A binder for this site on the transcription elongation factor GreA, from Actinomycetota, faces a chemically mixed surface. Tyrosines, leucines and prolines lie alongside a serine-rich stretch, acidic residues and a pair of lysines. The problem is to cover the greasy parts without stranding polar groups away from water with no partner.

The target sequence: MEPSHLSTAASDRLKEELEERSGPRRLMITERIEIARELGDLKENADYHAAKDEQGLNEARVRQIKAILLDAVIVDSATGDVAGPGTIVELRYAGSDETTKYLLGSIEERNDELDVLSTSSPLGLALNGKGPGETVEYRTPAKKTLTVEIISVSSAG

The starting design, a 90-residue minibinder: MRRLSEEELRRLYRRLRRYLEGVFSEPAPPGLEVRITPEENDAISALFRRKLGPEGRPLLPAREPYTFPASSPEEKEEVLELIRQAREAQ

Here is the predicted structure of the unmutated complex.
């Protein structure tokens, strides 16, 4: 529906996975299938079915990665001035002295250090294209309008 | 009937806070939606503050009922128990 925005780093990781799954992993799985076929019915049943299952999962992931890359908008996260996919944003809600940091992106950007702020969430959509010092308004799922100030934007990688 | 542990309360607080702030939103699996009224939301926010202390932000107030997308049947039951405990504490 909406195009996925990916950082250059996330795009590169997907391309590397695609090459690995379409090359050496596919070959290894094909070899396992062939060996299982040579070993007879009892071994072939167990090892063969496991290898065929692995083949199916591998090819499904290959198709998924190709679809993601075909439709994705790749954004360079090198700039620290503008909130967008692959950036870390520090925000302050109006009426609060506290700040919160988020990694703006998709689940594919996930890491253990920061909460992910979805690019398609109400806040994510409002922040896209904005920079430090700007104030944005957005409507929450509870039908309330909130205002946040962008304190800083930096590159995740 | 089970009372929620402090760790369960912290996890639910984080989940509800993020949803209410519009930071992360996913469709609920079928049957795992929980409708929460503004009065229930206020009671839940007060319960979090009493049980967990003043750490973090209070839950945002709701102007209308909202639907929270529980991620599992277990989380749905936890949210329902949270509502019950919050009402008892009123």
């Amino acid at each position: 529906m909406e195009p996925s925005h990916l950082s250059t780093a996330a795009s590169d990781r997907l391309k590397e996975e695609l090459e690995e799954r379409s090359g050496p992993r596919r070959l290894m799985i094909t070899e396992r299938i062939e060996i299982a076929r040579e070993l007879g019915d009892l071994k072939e049943n167990a090892d063969y079915h496991a290898a065929k299952d692995e083949q199916g999962l591998n090819e499904a992931r290959v198709r998924q990665i190709k679809a993601i890359l075909l439709d994705a908008v790749i954004v360079d996260s090198a700039t620290g001035d503008v909130a967008g996919p692959g950036t870390i944003v520090e925000l302050r809600y109006a009426g609060s002295d506290e700040t919160t940091k988020y990694l703006l992106g998709s689940i594919e950007e996930r890491n253990d250090e920061l909460d992910v702020l979805s690019t398609s969430s109400p806040l994510g959509l409002a922040l896209n294209g904005k920079g430090p010092g700007e104030t944005v308004e957005y409507r929450t799922p509870a039908k309330k309008t909130l205002t946040v100030e962008i304190i800083s934007v930096s590159s995740a990688g | 009937m089970r009372r929620l542990s402090e760790e369960e309360l912290r996890r639910l607080y984080r989940r509800l806070r993020r949803y209410l702030e519009g930071v992360f939103s996913e469709p609920a699996p079928p049957g795992l939606e929980v409708r929460i009224t503004p009065e229930e939301n206020d009671a839940i926010s007060a319960l979090f503050r009493r049980k967990l202390g003043p750490e973090g932000r209070p839950l945002l107030p709701a102007r209308e009922p909202y639907t929270f997308p529980a991620s599992s049947p277990e989380e749905k039951e936890e949210v329902l128990e949270l509502i019950r405990q919050a009402r008892e504490a009123q």

All structures and outcomes here are model predictions, not experimental results. Each variant is compared with the parent, the best design so far. Residues numbered up to 90 are the binder's, and those with higher numbers are the target's.

## Variant 1: Arg14 and Val23

Problem: Is the interaction likely to be reinforced by glycine in place of Arg14 and isoleucine in place of Val23?

Solution: No, it is likely left as is, and the parent stays. In the first helix, position 14 loses its salt bridge to the target's Asp115, and Arg18 its hydrogen bond to Val116. In the following loop, isoleucine keeps valine's packing against Tyr102 and Leu117 and also reaches Leu123, which may offset the losses.

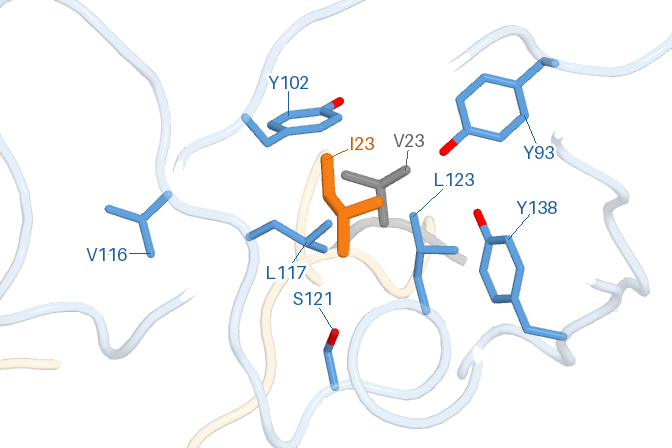
Isoleucine (new, orange) in place of Val23 (old, gray), with target residues including Tyr102, Leu117 and Leu123 in blue. Dashes in these pictures mark polar contacts in a single prediction; the description keeps to bonds found in a majority of the models.

## Variant 2: Leu60 and Arg63

Problem: Do valine in place of Leu60 and glutamate in place of Arg63 damage the interface?

Solution: No, they likely benefit binding, and this becomes the parent. Both sit in a later loop. Arg63 only grazes the target, whereas glutamate lies against Lys143 and Lys144, forms a salt bridge with Lys144 and bonds backbone to backbone with Ala142. Valine keeps the Leu146 contact and adds Lys144. An acid plausibly suits these lysines better, though either replacement could drive the gain.

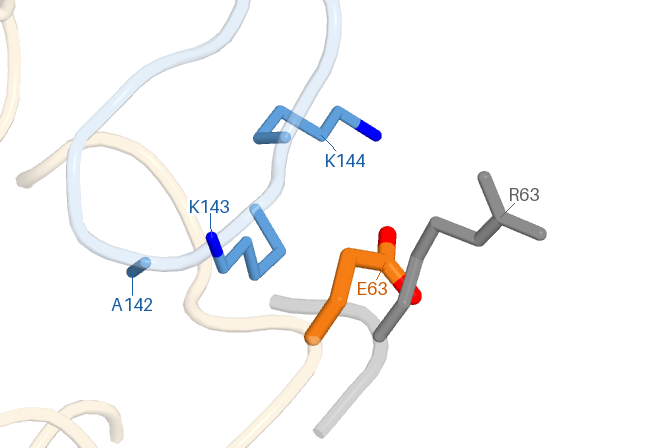
Glutamate in place of Arg63, with the target's Ala142, Lys143 and Lys144.

## Variant 3: Glu21 and Val23

Problem: Do glycine in place of Glu21 and isoleucine in place of Val23 reduce binding?

Solution: No, predicted binding holds, and the parent is kept. Glycine gives up the first helix's hydrogen bond to the target's Tyr102 but retains the backbone bond to Tyr138, which needs no side chain. Ser25 loses a hydrogen bond to Ser120, while isoleucine again reaches Leu123, perhaps compensating.

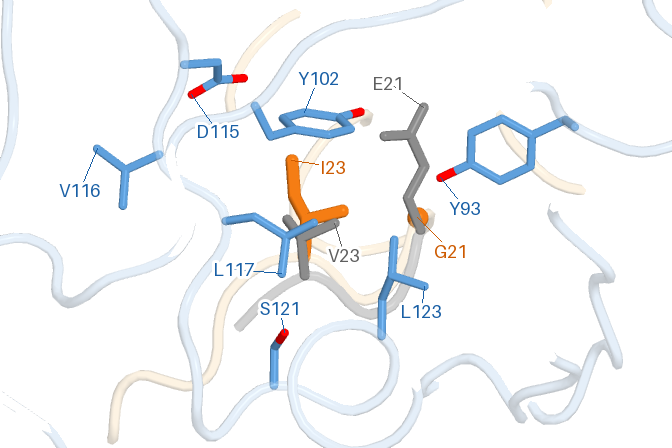
Glycine in place of Glu21 and isoleucine in place of Val23, with the target's Tyr102, Leu117 and Leu123.

## Variant 4: Phe24 and Pro61

Problem: Is the interaction likely to be reinforced by proline in place of Phe24 and glutamate in place of Pro61?

Solution: No, it is likely undermined. Position 24 only brushes the target either way, and Glu61 gains a salt bridge to Lys144, so contacts do not explain the decline. Proline restricts the backbone, and adding or removing one may reshape these loops.

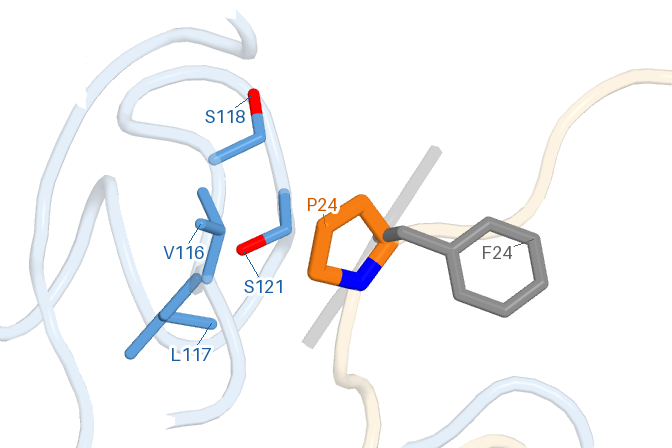
Proline in place of Phe24, with the target's Val116, Ser118 and Ser121.

## Variant 5: Arg14 and Tyr19

Problem: Do lysine in place of Arg14 and glutamine in place of Tyr19 damage the interface?

Solution: Yes, binding likely suffers. The first helix loses position 14's salt bridge to Asp115 and most of its contact with the target's Pro141. Aromatic rings stack well on proline, and variant 1 tolerates losing that bridge, so removing the tyrosine is the likelier cause.

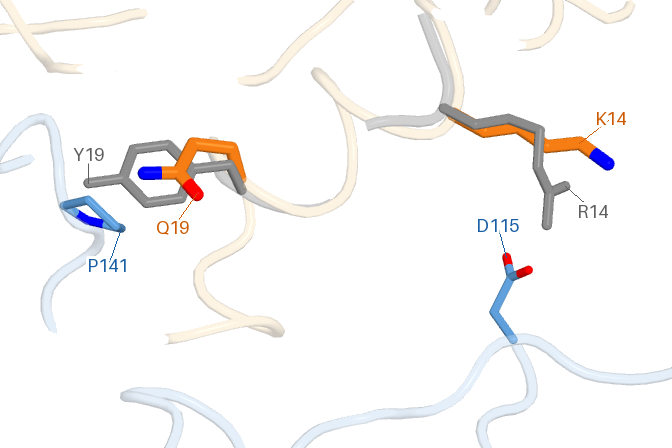
Lysine in place of Arg14 and glutamine in place of Tyr19, with the target's Asp115 and Pro141.

## Variant 6: Arg18 and Gly22

Problem: Do tryptophan in place of Arg18 and valine in place of Gly22 reduce binding?

Solution: Yes, predicted binding falls sharply, and the binder cannot be placed reliably. In the parent, Arg18 hydrogen-bonds to the backbone of Val116, while Gly22, just past the helix, uses its own backbone to bond with Ser121 and Leu123. So close an approach may leave no room for valine, although bulky tryptophan could also contribute.

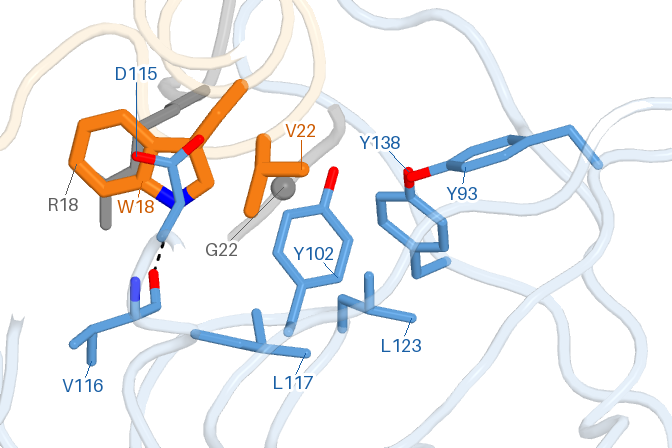
Tryptophan in place of Arg18 and valine in place of Gly22, with the target's Asp115, Val116 and Leu123.

## Variant 7: Gly22 and Glu63

Problem: Is the interaction likely to be reinforced by leucine in place of Gly22 and aspartate in place of Glu63?

Solution: No, it is likely undermined severely, with no dependable model of the complex. The shorter acid might struggle to reach the target's Lys144, but the feature shared with variant 6 is a side chain at position 22, which may disrupt the bonds to Ser121 and Leu123.

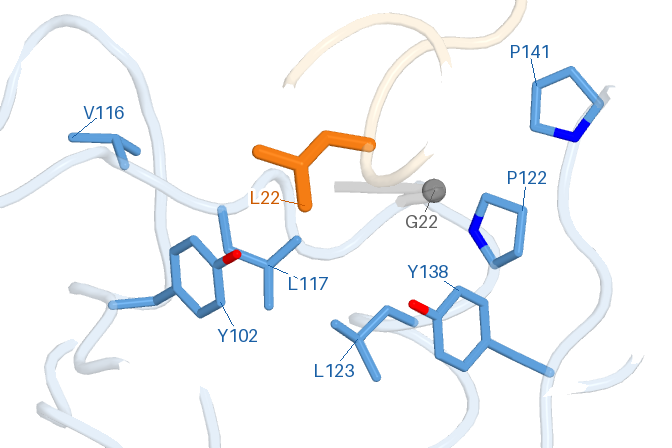
Leucine in place of Gly22, with the target's Pro122, Leu123 and Tyr138.

## Variant 8: Val23 and Ser25

Problem: Do glutamate in place of Val23 and histidine in place of Ser25 damage the interface?

Solution: Yes, binding likely suffers. Glutamate gains hydrogen bonds to the target's Tyr93 and Tyr102 but drops the backbone bond to Ser118. Histidine loses serine's bonds to Ser120, while Glu21 parts from Tyr102 and Glu63 from Lys143. A charge against greasy Leu117, or a bulky ring among the serines, may unsettle the loop.

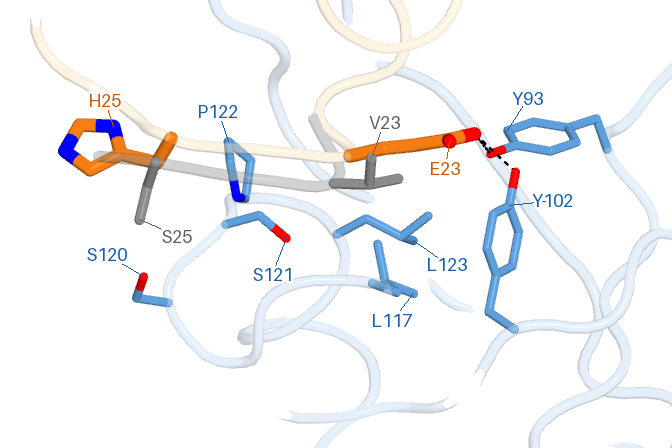
Glutamate in place of Val23 and histidine in place of Ser25, with the target's Tyr93, Tyr102 and Ser120.

## Variant 9: Val60 and Glu64

Problem: Do proline in place of Val60 and glycine in place of Glu64 reduce binding?

Solution: Yes, a large reduction is predicted. Proline loses valine's packing against the target's Lys144 and Leu146, and neither position 64 nor Glu63 still rests on Lys143. Stiffening one point while loosening another may pull this loop off the target's strand.

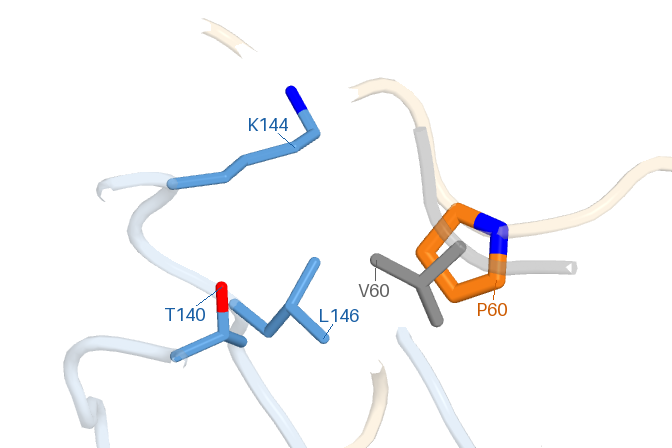
Proline in place of Val60, with the target's Thr140, Lys144 and Leu146.

## Variant 10: Phe24 and Tyr66

Problem: Is the interaction likely to be reinforced by methionine in place of Phe24 and leucine in place of Tyr66?

Solution: No, it is likely undermined. Position 24 stays peripheral, and position 66, in the binder's second strand, still meets Ala142. Ser25 and Arg57 gain contacts, while Arg14 loses its bridge to Asp115 and Glu21 its bond to Tyr102. This mixed exchange offers no clear explanation.

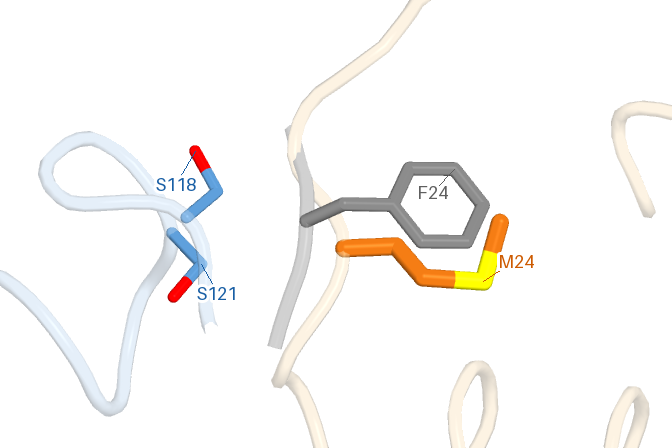
Methionine in place of Phe24, with the target's Ser118 and Ser121.

## Variant 11: Arg57 and Tyr66

Problem: Do asparagine in place of Arg57 and phenylalanine in place of Tyr66 damage the interface?

Solution: No, binding likely holds, and the parent stays. Phenylalanine covers the target's Ala142 as tyrosine does, suggesting the hydroxyl is dispensable. Salt bridges from loop residue Arg57 to Glu98 and from Arg14 to Asp115 disappear at little apparent cost.

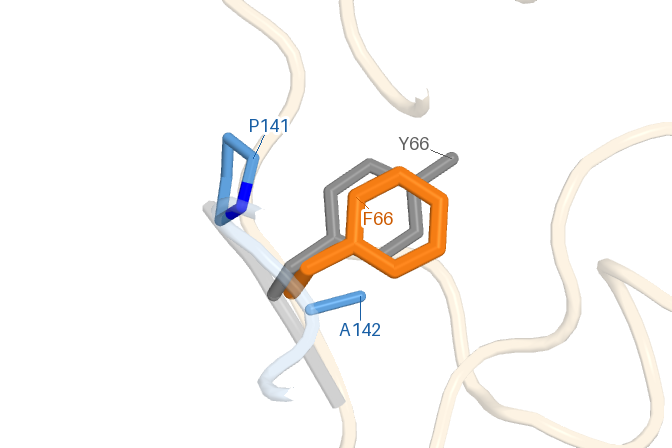
Phenylalanine in place of Tyr66, with the target's Pro141 and Ala142.

## Variant 12: Val23 and Ser25

Problem: Do serine in place of Val23 and aspartate in place of Ser25 reduce binding?

Solution: No, binding is expected to hold, leaving the parent unchanged. Serine sheds the packing against Tyr102 and Leu117, and aspartate rests against Ser120 and Ser121 without the earlier hydrogen bonds. Unlike in variant 8, position 23 keeps its backbone bond to the target's Ser118, which may matter more than its packing.

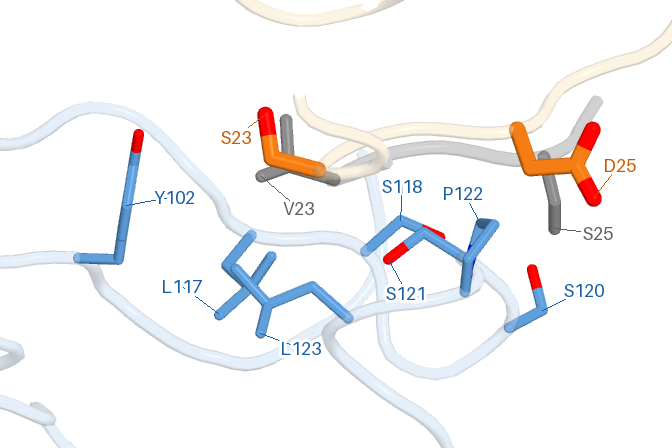
Serine in place of Val23 and aspartate in place of Ser25, with the target's Leu117, Ser118 and Ser120.

## Variant 13: Gly22 and Pro61

Problem: Is the interaction likely to be reinforced by asparagine in place of Gly22 and glutamate in place of Pro61?

Solution: No, it is likely undermined badly, and the binder's position becomes uncertain. Glu61 also appears in variant 4, with a milder decline, so suspicion falls on position 22. Even asparagine, which often adopts glycine-like backbone angles, seems unable to stand in beside the target's Ser121 and Leu123.

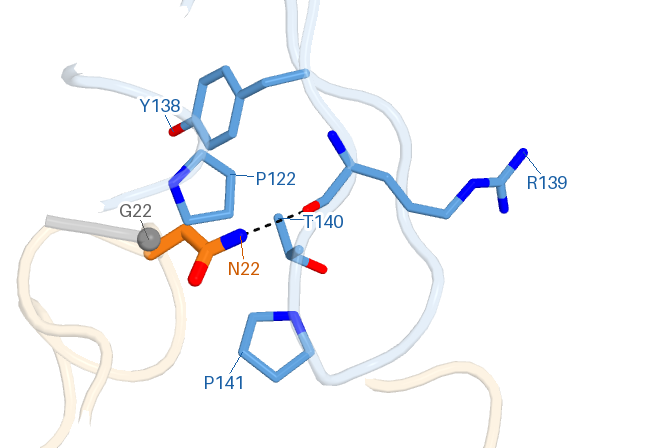
Asparagine in place of Gly22, with the target's Pro122, Tyr138 and Pro141.

## Variant 14: Glu21 and Tyr66

Problem: Do isoleucine in place of Glu21 and threonine in place of Tyr66 damage the interface?

Solution: Yes, binding likely suffers. Isoleucine keeps the backbone bond to Tyr138, but its side chain cannot hydrogen-bond to Tyr102. Threonine still meets Ala142, yet Val60 slips off Leu146 and Glu63 off Lys143. Taken with variants 10 and 11, this suggests that an aromatic ring at 66 supports the interface.

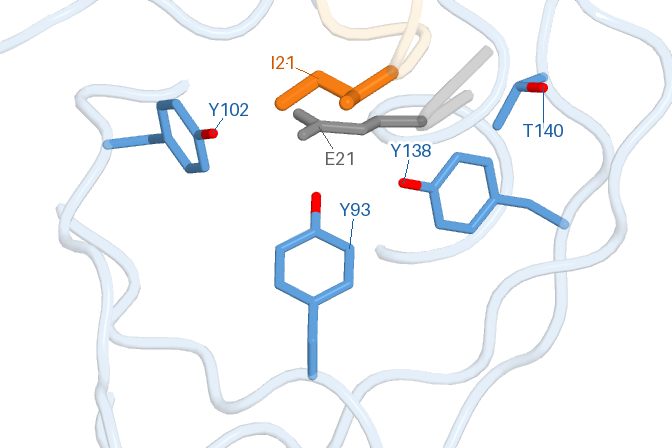
Isoleucine in place of Glu21, with the target's Tyr93, Tyr102 and Tyr138.

## Variant 15: Arg14 and Leu20

Problem: Do asparagine in place of Arg14 and valine in place of Leu20 reduce binding?

Solution: No, they are predicted to increase it, and both carry forward. Asparagine drops the Asp115 salt bridge, and valine, like leucine, only skims Thr140 and Pro141. Glu21 gains a hydrogen bond to the target's Tyr93 as Ser25 loses one to Ser120. The helix may settle differently, but contacts alone do not explain the gain.

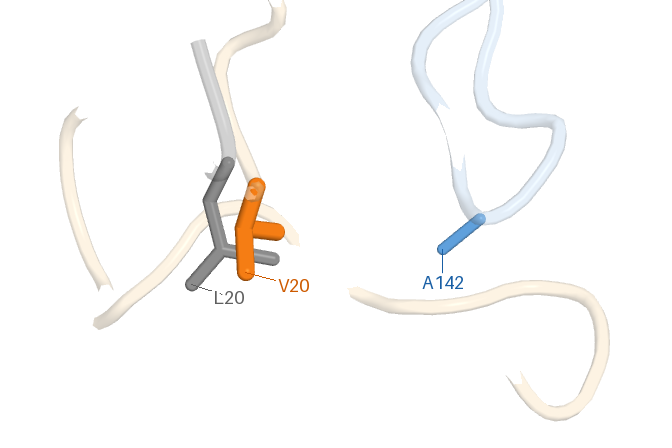
Valine in place of Leu20, with the target's Ala142.

## Variant 16: Arg18 and Phe24

Problem: Is the interaction likely to be reinforced by leucine in place of Arg18 and threonine in place of Phe24?

Solution: Yes, it is likely reinforced, giving a new parent. Leucine trades the hydrogen bond to Val116 for packing against Asp115. Threonine makes only glancing contact, but neighbouring Val23 gains a backbone bond to the target's Ser121. Smaller side chains may let helix and loop sit closer, though their separate contributions are unknown.

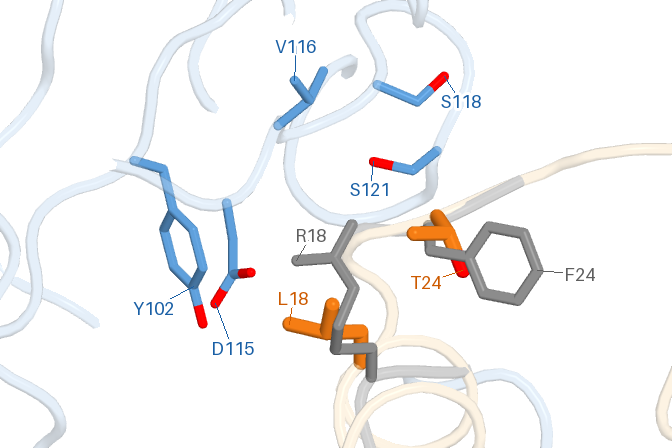
Leucine in place of Arg18 and threonine in place of Phe24, with the target's Asp115, Val116 and Ser121.

## Variant 17: Arg17 and Glu63

Problem: Do alanine in place of Arg17 and leucine in place of Glu63 damage the interface?

Solution: No, binding likely holds, and the parent remains. Salt bridges vanish between helix position 17 and Asp115, position 63 and Lys144, and Arg57 and Glu98. Leucine preserves the backbone bond to Ala142 and the packing along both target lysines, so fit may count for more here than negative charge.

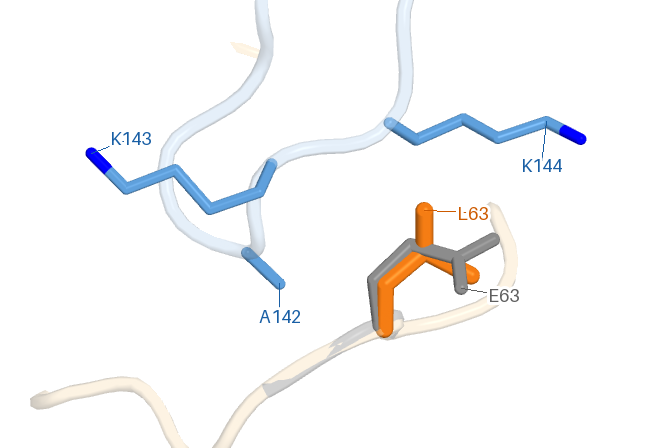
Leucine in place of Glu63, with the target's Ala142, Lys143 and Lys144 and the parent overlaid on the variant's pose.

## Variant 18: Gly22 and Glu26

Problem: Do leucine in place of Gly22 and leucine in place of Glu26 reduce binding?

Solution: Yes, computed binding drops steeply, and no trustworthy arrangement emerges. Loop residue Glu26 has no lasting target contact in the parent, so crowding where Gly22 bonds to Ser121 and Leu123 is again the likelier cause.

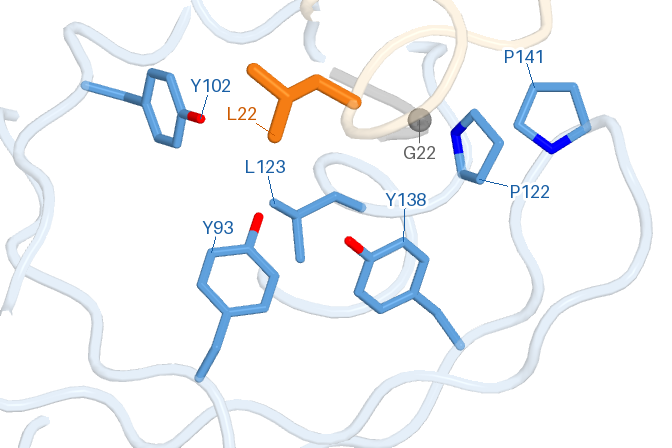
Leucine in place of Gly22, overlaid on the parent's pose, with the target's Pro122, Leu123 and Tyr138.

## What the predictions favor

The best design is variant 16, which also carries the replacements from variants 2 and 15. It is predicted to bind far better than the start, with a confidently modelled interface.

Its sequence: MRRLSEEELRRLYNRLRLYVEGVTSEPAPPGLEVRITPEENDAISALFRRKLGPEGRPLVPAEEPYTFPASSPEEKEEVLELIRQAREAQ

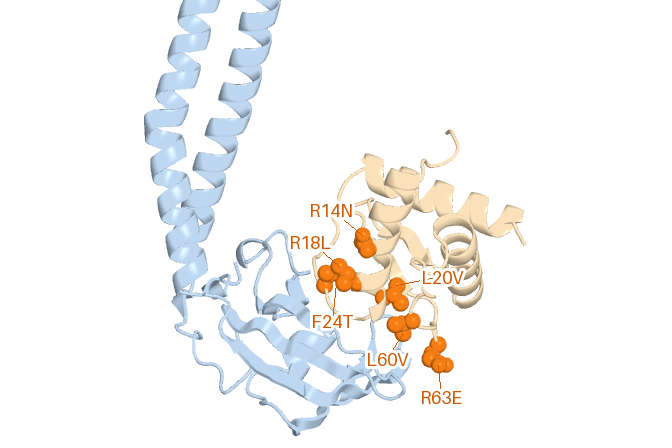
The final complex, with the target pale blue, the binder pale orange and side chains that differ from the start as orange spheres.

Above all, the predictions favor a binder loop that lays its backbone against the target's Ser118, Ser121 and Leu123. That points to glycine at 22: every variant replacing it fares far worse, though each carries a second replacement. Position 23 accepts valine, isoleucine or serine, all of which keep the Ser118 bond. Nearby, the favored residues are tyrosine at 19 against Pro141 and the pairing of Leu18 with Thr24. Glu21 bonds to the target's tyrosines, though its side chain appears dispensable.

Along the target's Ala142 to Leu146, the predictions favor a compact hydrophobic residue at 60, side chains at 63 and 64 that lie along the lysines, and an aromatic ring at 66. Individual salt bridges seem negotiable. The changes to avoid, judging from these paired replacements, are any side chain at 22, new prolines in the contact loops, glycine at 64, and loss of the rings at 19 and 66.